# Nanobody replacements at the interface with an ABM domain-containing protein

The target was an ABM domain-containing protein from Actinomycetes bacterium.

Target sequence: MESFYLIATIKPRHDKVVEAKEALRTLVAATKAEPGCEVYDLVFGTGGFEGAGSMDAGDWLMIERWASRVAWDAHMESAHVKHLSSIQKDFLREPSQLRFYTVN

Starting nanobody, numbered sequentially rather than by an antibody scheme: QVQLQESGGGLVQAGGSLRLSCAASGRTFSTYYMGWFRQAPGKEREFVATITPSGRSTYYTDSVKGRFTISRDNAKNTVYLQMNSLKPDDTAVYYCAATEGWALGSDDASWYDYWGQGTQVTVSS

Modelled complex:
Amino acid sequence: MESFYLIATIKPRHDKVVEAKEALRTLVAATKAEPGCEVYDLVFGTGGFEGAGSMDAGDWLMIERWASRVAWDAHMESAHVKHLSSIQKDFLREPSQLRFYTVN
Amino acid sequence: QVQLQESGGGLVQAGGSLRLSCAASGRTFSTYYMGWFRQAPGKEREFVATITPSGRSTYYTDSVKGRFTISRDNAKNTVYLQMNSLKPDDTAVYYCAATEGWALGSDDASWYDYWGQGTQVTVSS
Repeated sequence: MESFYLIATIKPRHDKVVEAKEALRTLVAATKAEPGCEVYDLVFGTGGFEGAGSMDAGDWLMIERWASRVAWDAHMESAHVKHLSSIQKDFLREPSQLRFYTVN
Repeated sequence: QVQLQESGGGLVQAGGSLRLSCAASGRTFSTYYMGWFRQAPGKEREFVATITPSGRSTYYTDSVKGRFTISRDNAKNTVYLQMNSLKPDDTAVYYCAATEGWALGSDDASWYDYWGQGTQVTVSS
């Protein structure tokens, strides 16, 4: 009941892909060290595997799993999230949208 | 269907205090950043304050630091703006806003997805 998945959309500016990846990789590294962070993966659309169709081009997701709401609240108060928040307009074209999921 | 509704505006003398409330209906905003913006006649909408989903961190525009306090009560699905030491320059329509994304320190109105209708605050000298 307390654990959950979270999927966040990530929409990089077309001319800032390298900068976006670098900033988000730094966020990922810091976040994975947090208590209660079980999954924190930045994932990218591929052209598909051989013979398969592509995923959404140019848009990314952060796939997250948190042990509790308390852990996620602490994450959102962390220095690394606050830093990302202060710079995200430099490399994202839109704010992230969040979708929360329970695990059965 | 999500609605934000501000209340608590009115006429107040300079140096006075006023507390604005913003109630959400249709869903809970406990995972959202919440913020306040204001717009005086003939001016662009101006950032006032923002607060994290948990309520533990806040960010303010310089002109209101030390005078205004943003807070939230997630159990009541409500955000507040306590305005002290009011000045005539604080006269404006005040808007409540919300976004899901990473938004602490986000002073750009275009990053907020949901908006209230506004409440008028008038500070007389």

Every structure and effect reported here was predicted computationally, not measured.

## CDR2 and the CDR3 strand contacts

Step 1 changed binder threonine 52 to asparagine and serine 54 to alanine, and was predicted to diminish binding sharply from the starting design, the first reference. Both original CDR2 residues had hydrogen bonded to Glu77 on a target helix. Alanine lacks a hydroxyl and asparagine reaches farther than threonine, so both bonds may have suffered, though the variant had no reliable pose to inspect.

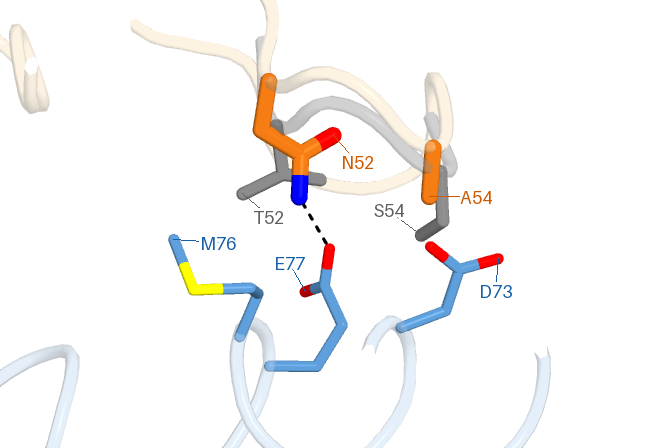
Threonine 52 to asparagine and serine 54 to alanine near target Asp73, Met76 and Glu77, with old side chains gray, new ones orange and target residues blue. Only one of the repeated predictions is pictured each time, with dashes for its possible hydrogen bonds; the text follows the consensus of the predictions, so the two can differ.

In step 2, glutamate 100 to phenylalanine and glycine 101 to asparagine left the nanobody far less likely to bind, by the model. In CDR3, Glu100 had bonded to the target's Leu98 backbone and formed a salt bridge with its Arg99, while Gly101 paired backbones with target Ser96. A phenyl ring can make neither of Glu100's polar contacts, a plausible cost.

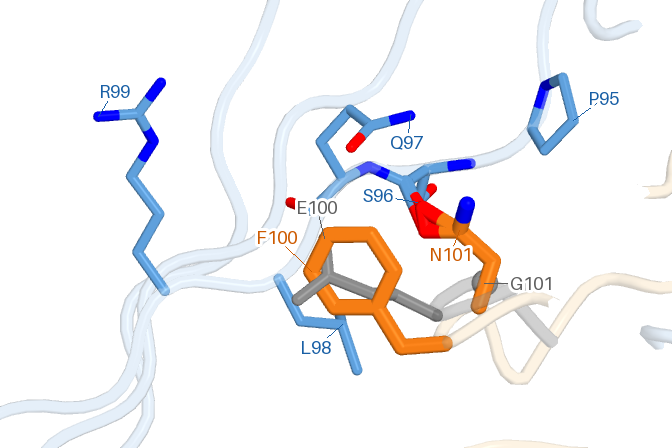
Glutamate 100 to phenylalanine and glycine 101 to asparagine beside target Pro95 through Arg99.

## CDR1 and the surrounding contacts

Step 3 combined serine 30 to leucine, threonine 31 to aspartate and glutamate 100 to leucine, and predicted binding fell steeply. Ser30 had hydrogen bonded to target Arg69, and Thr31 had rested against target Trp72 and Phe100. The replacements removed two polar side chains and put a charge by aromatic rings, any of which could have hurt.

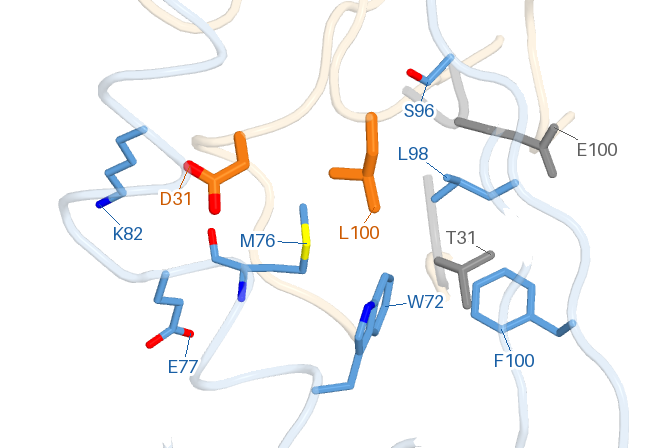
Glutamate 100 to leucine and threonine 31 to aspartate, with target residues including Trp72, Leu98 and Phe100.

Serine 30 to tyrosine, aspartate 108 to glutamate and tryptophan 111 to phenylalanine, in step 4, were predicted to diminish binding greatly. Asp108 had formed a salt bridge with target Lys89, and Trp111 had covered target Gln88, Lys89, Leu92, Glu94 and Pro95. Although charge and aromaticity were preserved, a longer acid and a smaller ring may have fitted poorly.

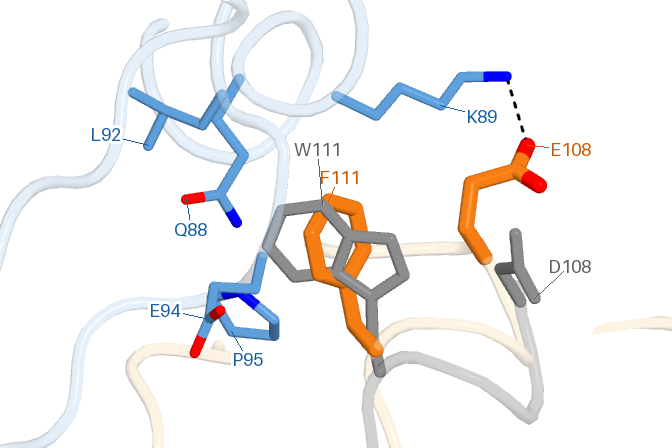
Tryptophan 111 to phenylalanine and aspartate 108 to glutamate by target Gln88, Lys89, Leu92, Glu94 and Pro95.

By the model, step 5, serine 30 to glycine with serine 57 to leucine, was much less likely to bind. Ser57 in CDR2 had hydrogen bonded to target Glu77 and Lys82. Removing its hydroxyl along with that of Ser30 probably left charged target groups short of partners.

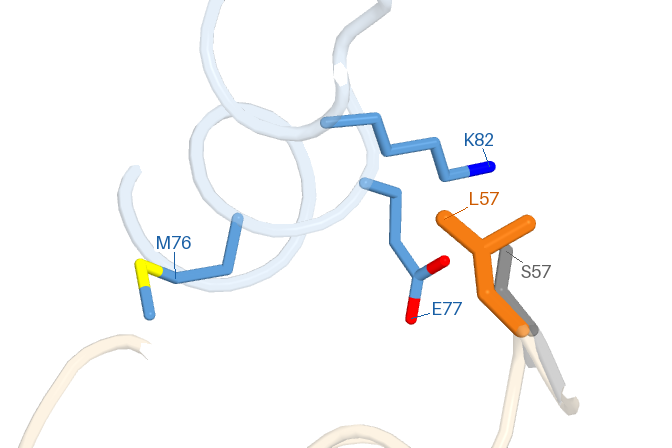
Serine 57 to leucine, overlaid on the reference pose near target Met76, Glu77 and Lys82.

Step 6 took tyrosine 33 to tryptophan, threonine 99 to serine and aspartate 108 to serine, with a large predicted loss of binding. Tyr33 had lain against target Met76, whereas Thr99 only grazed target Pro95. Crowding by the larger ring and removal of the charge facing target Lys89 were both possible causes.

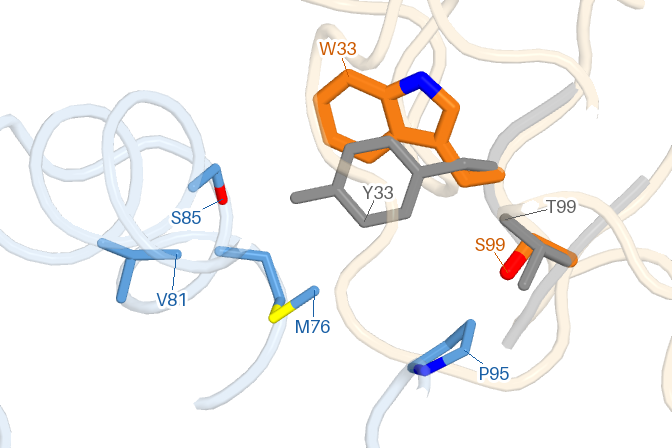
Tyrosine 33 to tryptophan and threonine 99 to serine, with target Met76, Val81, Ser85 and Pro95.

Serine 30 to glutamine, serine 54 to asparagine and alanine 103 to phenylalanine made up step 7, which was predicted to diminish binding severely. Ala103 had only skimmed target Ser85 and Gln88. The two amides could still donate hydrogen bonds, but perhaps not at the short distances that suited the serines.

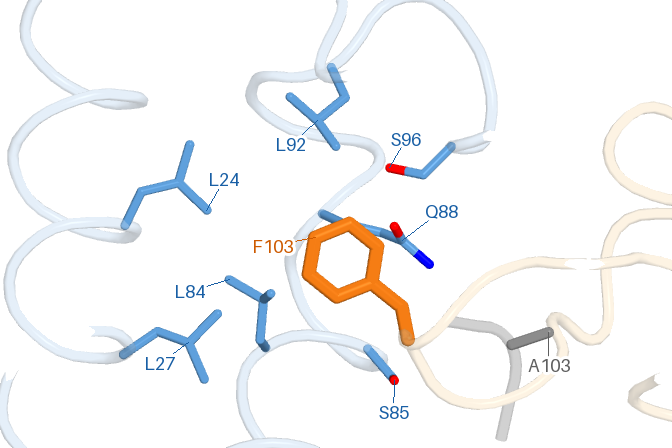
Alanine 103 to phenylalanine, overlaid on the reference pose near target Leu84, Ser85 and Gln88.

## The CDR2 turn and the flanks of CDR3

Step 8 introduced proline 53 to alanine, glycine 55 to arginine and threonine 99 to isoleucine, and the model made binding far less likely. Pro53 had sat against target Trp72, while Gly55 scarcely reached target Glu77. Proline and glycine often shape tight turns, so replacing them may have disturbed the neighboring hydrogen bonds.

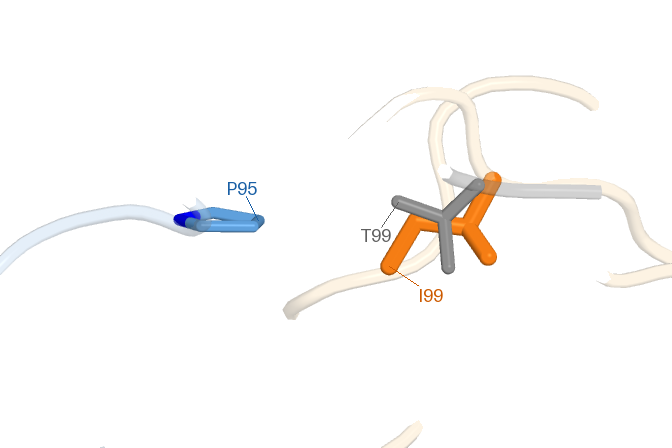
Threonine 99 to isoleucine beside target Pro95.

In step 9, serine 54 to lysine, serine 57 to alanine and tryptophan 111 to glutamine were predicted to diminish binding heavily. Lysine's positive charge might have suited target Glu77, but the variant gave up two hydroxyls there and the broad ring on the target's Leu92 to Pro95 loop. Like all the variants so far, it could not be placed confidently and was not kept.

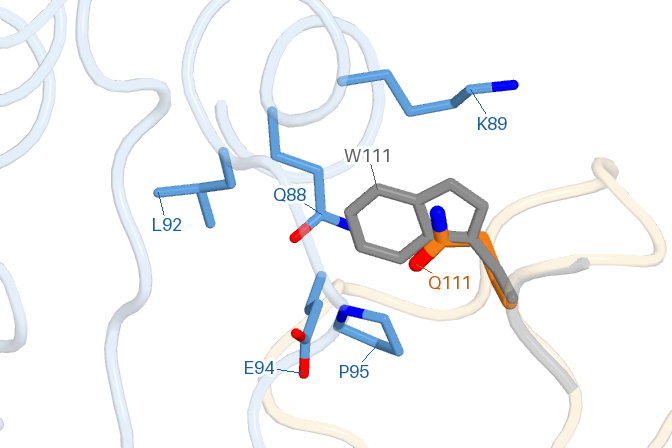
Tryptophan 111 to glutamine, overlaid on the reference pose with target Gln88, Lys89, Leu92, Glu94 and Pro95.

## The CDR3 tip and the hydrophobic pocket

Step 10 changed tryptophan 102 to phenylalanine, leucine 104 to alanine and tyrosine 112 to isoleucine, and was predicted to boost binding. Trp102 had occupied a pocket lined by target Ile10, Leu24, Leu27, Met76 and Leu84. Phe102 kept all but Met76 and added target Ala8 and Ser96, although the backbone bonds from position 102 to target Gln88 and from Gly101 to target Ser96 disappeared.

Ala104 exchanged leucine's contact with target Lys82 for backbone hydrogen bonds to target Ser85 and Gln88, and position 112 had no persistent contact in either form. Smaller side chains may have let the loop settle closer to the helix. All three replacements entered the new reference.

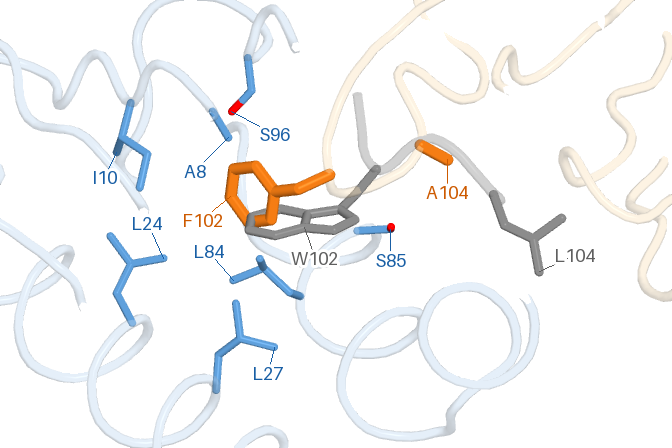
Tryptophan 102 to phenylalanine and leucine 104 to alanine, with the old binder overlaid on the new pose among target Ala8, Ile10, Leu24, Leu27, Leu84, Ser85 and Ser96.

With alanine 104 to isoleucine and aspartate 108 to tyrosine, step 11 was far less likely to bind than this reference, by the model. No dependable pose emerged. Tyrosine could not form the salt bridge to target Lys89, and branched isoleucine may have hindered the backbone bonds at 104.

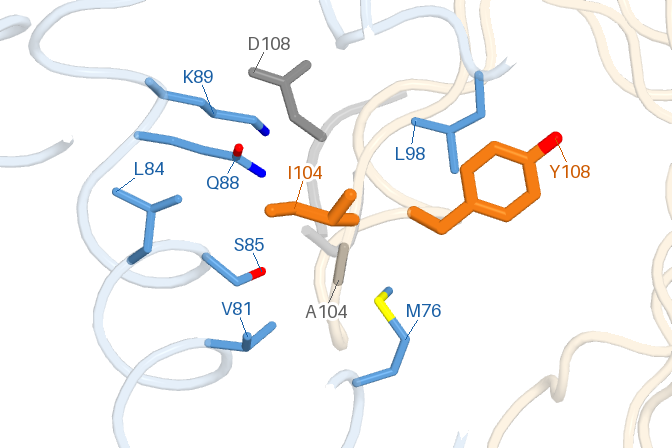
Alanine 104 to isoleucine and aspartate 108 to tyrosine near target Leu84, Ser85, Gln88 and Lys89.

Step 12, serine 54 to histidine and alanine 103 to valine, was also predicted to diminish binding greatly, leaving the pose uncertain. Ala103 had by then settled against target Leu84 and Ser85. Valine's branching may have been awkward there, or histidine a poor substitute for the hydroxyl facing target Glu77.

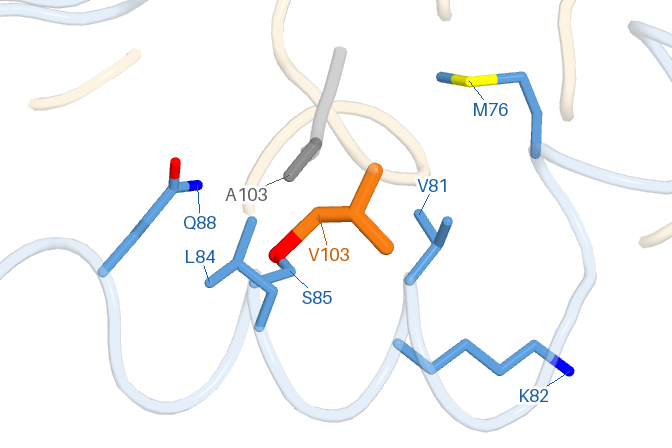
Alanine 103 to valine near target Val81, Leu84, Ser85 and Gln88.

Glutamate 100 to glutamine and alanine 103 to asparagine, in step 13, made the nanobody more likely to bind, by the model. Glu100 no longer bridged to target Arg99 in the reference, and Gln100 kept its hydrogen bond to the target's Leu98 backbone, suggesting that polarity mattered more than charge. Asn103 bonded to target Gln88 and, through its backbone, to target Ser85.

Nearby, Phe102 left target Ile10 and Ser96 for Ser85, and binder Asp113 gained a hydrogen bond to target Gln97. The added polar contacts may have explained the gain, and the pair was carried forward as the reference.

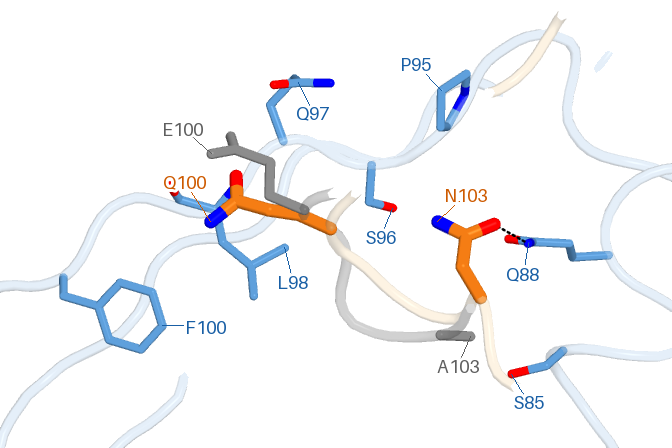
Glutamate 100 to glutamine and alanine 103 to asparagine, with target Ser85, Gln88, Gln97 and Leu98.

Step 14 brought proline 53 to arginine, arginine 56 to glutamate and phenylalanine 102 to glutamine, and predicted binding dropped sharply. Arg56 had bonded to the target's Asp73 backbone and leaned on its Glu77, so an acid there risked repulsion. Glutamine also seemed ill suited to target Leu27, Val81 and Leu84, which surrounded Phe102, but no trustworthy pose was available to confirm this.

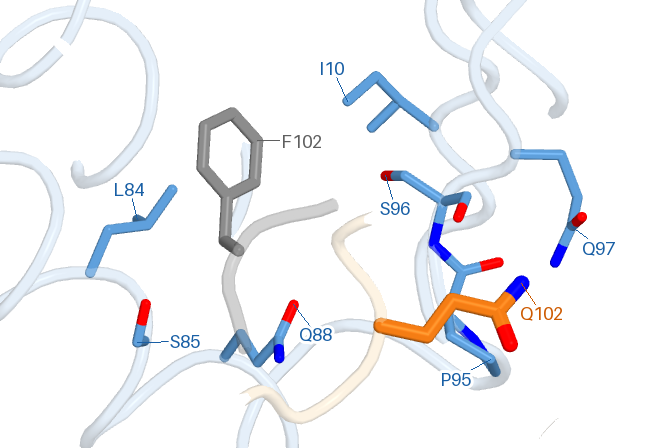
Phenylalanine 102 to glutamine, overlaid on the reference pose near target Ile10, Leu84, Ser85 and Gln88.

## CDR3 along the Lys82 to Lys89 helix

Alanine 104 to leucine and aspartate 108 to proline, in step 15, were predicted to diminish binding steeply, with no settled pose. Ala104 had touched target Lys82 and bonded to target Ser85. Leucine had been accommodated in the starting design, so suspicion fell more on proline, which removed the charge facing target Lys89 and constrained the backbone.

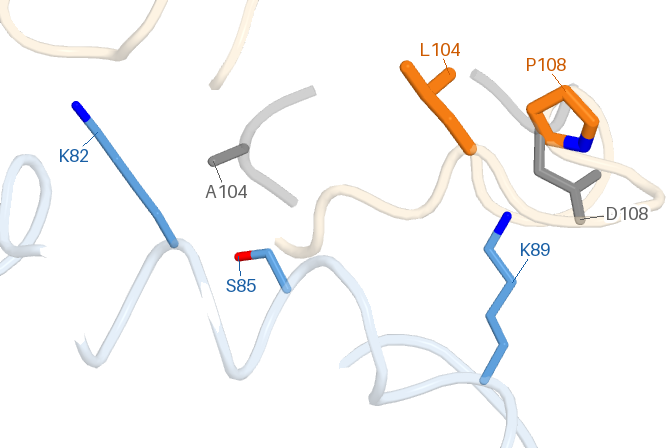
Alanine 104 to leucine and aspartate 108 to proline, overlaid on the reference pose with target Lys82, Ser85 and Lys89.

Step 16 changed threonine 52 to histidine, alanine 104 to histidine and tryptophan 111 to tyrosine, leaving binding much less likely, by the model. The pose was again unresolved. The histidines may have crowded target Glu77 and Lys82, and tyrosine offered less surface than tryptophan to target Leu92 and Pro95.

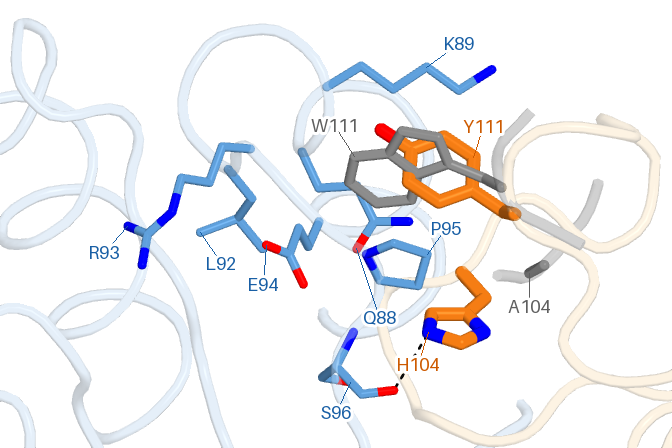
Tryptophan 111 to tyrosine and alanine 104 to histidine, with target Gln88, Lys89 and Leu92 through Ser96.

In step 17, glycine 101 to lysine and asparagine 103 to tyrosine left predicted binding about unchanged. Where glycine had made little contact, Lys101 lay along target Pro95, Ser96 and Gln97 and hydrogen bonded to the last. Tyr103 lost asparagine's bonds to target Ser85 and Gln88, Phe102 lost target Leu27, and Gln100 switched to bonding through its own backbone. Gains and losses apparently balanced, and the reference stood.

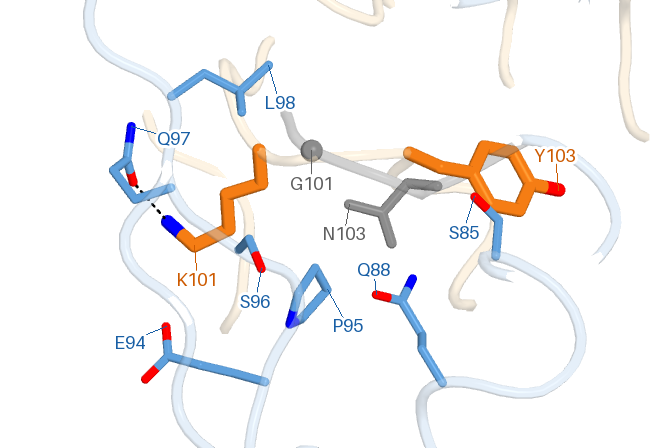
Glycine 101 to lysine and asparagine 103 to tyrosine, with target Ser85, Gln88 and Pro95 through Leu98.

## The CDR1 aromatics and the base of CDR3

Step 18 paired tyrosine 33 to glutamine with aspartate 108 to serine and was predicted to diminish binding markedly, so it was not kept. Gln33 lost tyrosine's contact with target Met76, and Ser108 still touched target Lys89 but formed no salt bridge. Either loss, or both, could have accounted for the large drop.

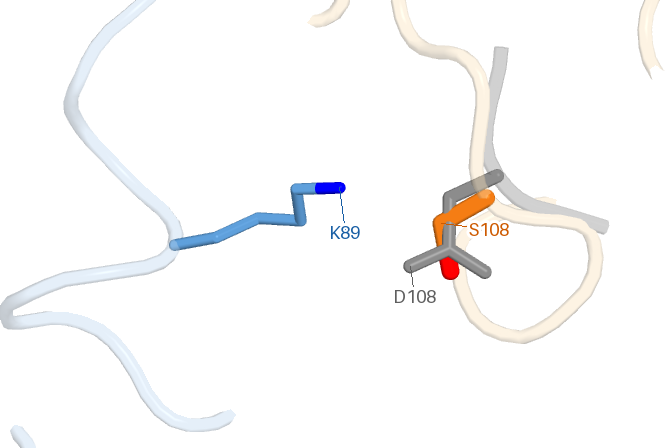
Aspartate 108 to serine beside target Lys89.

Tyrosine 32 to phenylalanine, threonine 52 to serine and aspartate 113 to histidine, in step 19, were predicted to boost binding. Ser52 retained the hydrogen bond to target Glu77 without threonine's packing, which suggested that the hydroxyl was the useful part. His113 traded aspartate's hydrogen bond to target Gln97 for ring contact with target Pro95 and Gln97. Position 32 made no lasting contact before or after. All three were retained, with their separate contributions unknown.

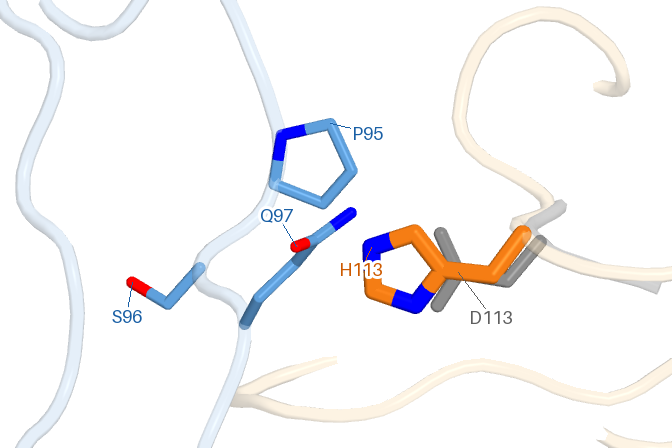
Aspartate 113 to histidine beside target Pro95, Ser96 and Gln97.

## The whole interface

The best design combined the replacements of steps 10, 13 and 19. By the model it was far more likely to bind than the starting nanobody, and its interface was predicted with moderate confidence.

Final sequence: QVQLQESGGGLVQAGGSLRLSCAASGRTFSTFYMGWFRQAPGKEREFVATISPSGRSTYYTDSVKGRFTISRDNAKNTVYLQMNSLKPDDTAVYYCAATQGFNAGSDDASWIHYWGQGTQVTVSS

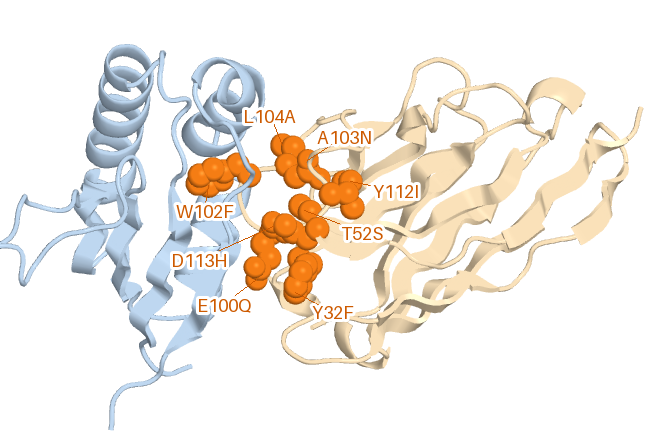
The final complex, with the target pale blue, the binder pale orange and side chains that differ from the start as orange spheres.

Because every step changed several residues, the preferences of single positions remained inferences. The predictions favored small hydroxyl side chains at binder positions 52, 54 and 57 around target Glu77, and at 30 facing target Arg69. They also favored keeping Thr31 and Pro53 against target Trp72, Tyr33 on target Met76, and Arg56 beside target Glu77.

In CDR3, the predictions favored phenylalanine at 102 against target Leu27, Val81 and Leu84, a small residue at 104, and a polar side chain at 100 for the target's Leu98 backbone. Aspartate at 108 paired with target Lys89, while tryptophan at 111 and histidine at 113 covered the region around target Pro95. Positions 101 and 103 appeared more tolerant.

The predictions argued against variants that removed the hydroxyls, put an acid near target Glu77, placed a polar residue in the hydrophobic pocket, shrank Trp111 or replaced Asp108.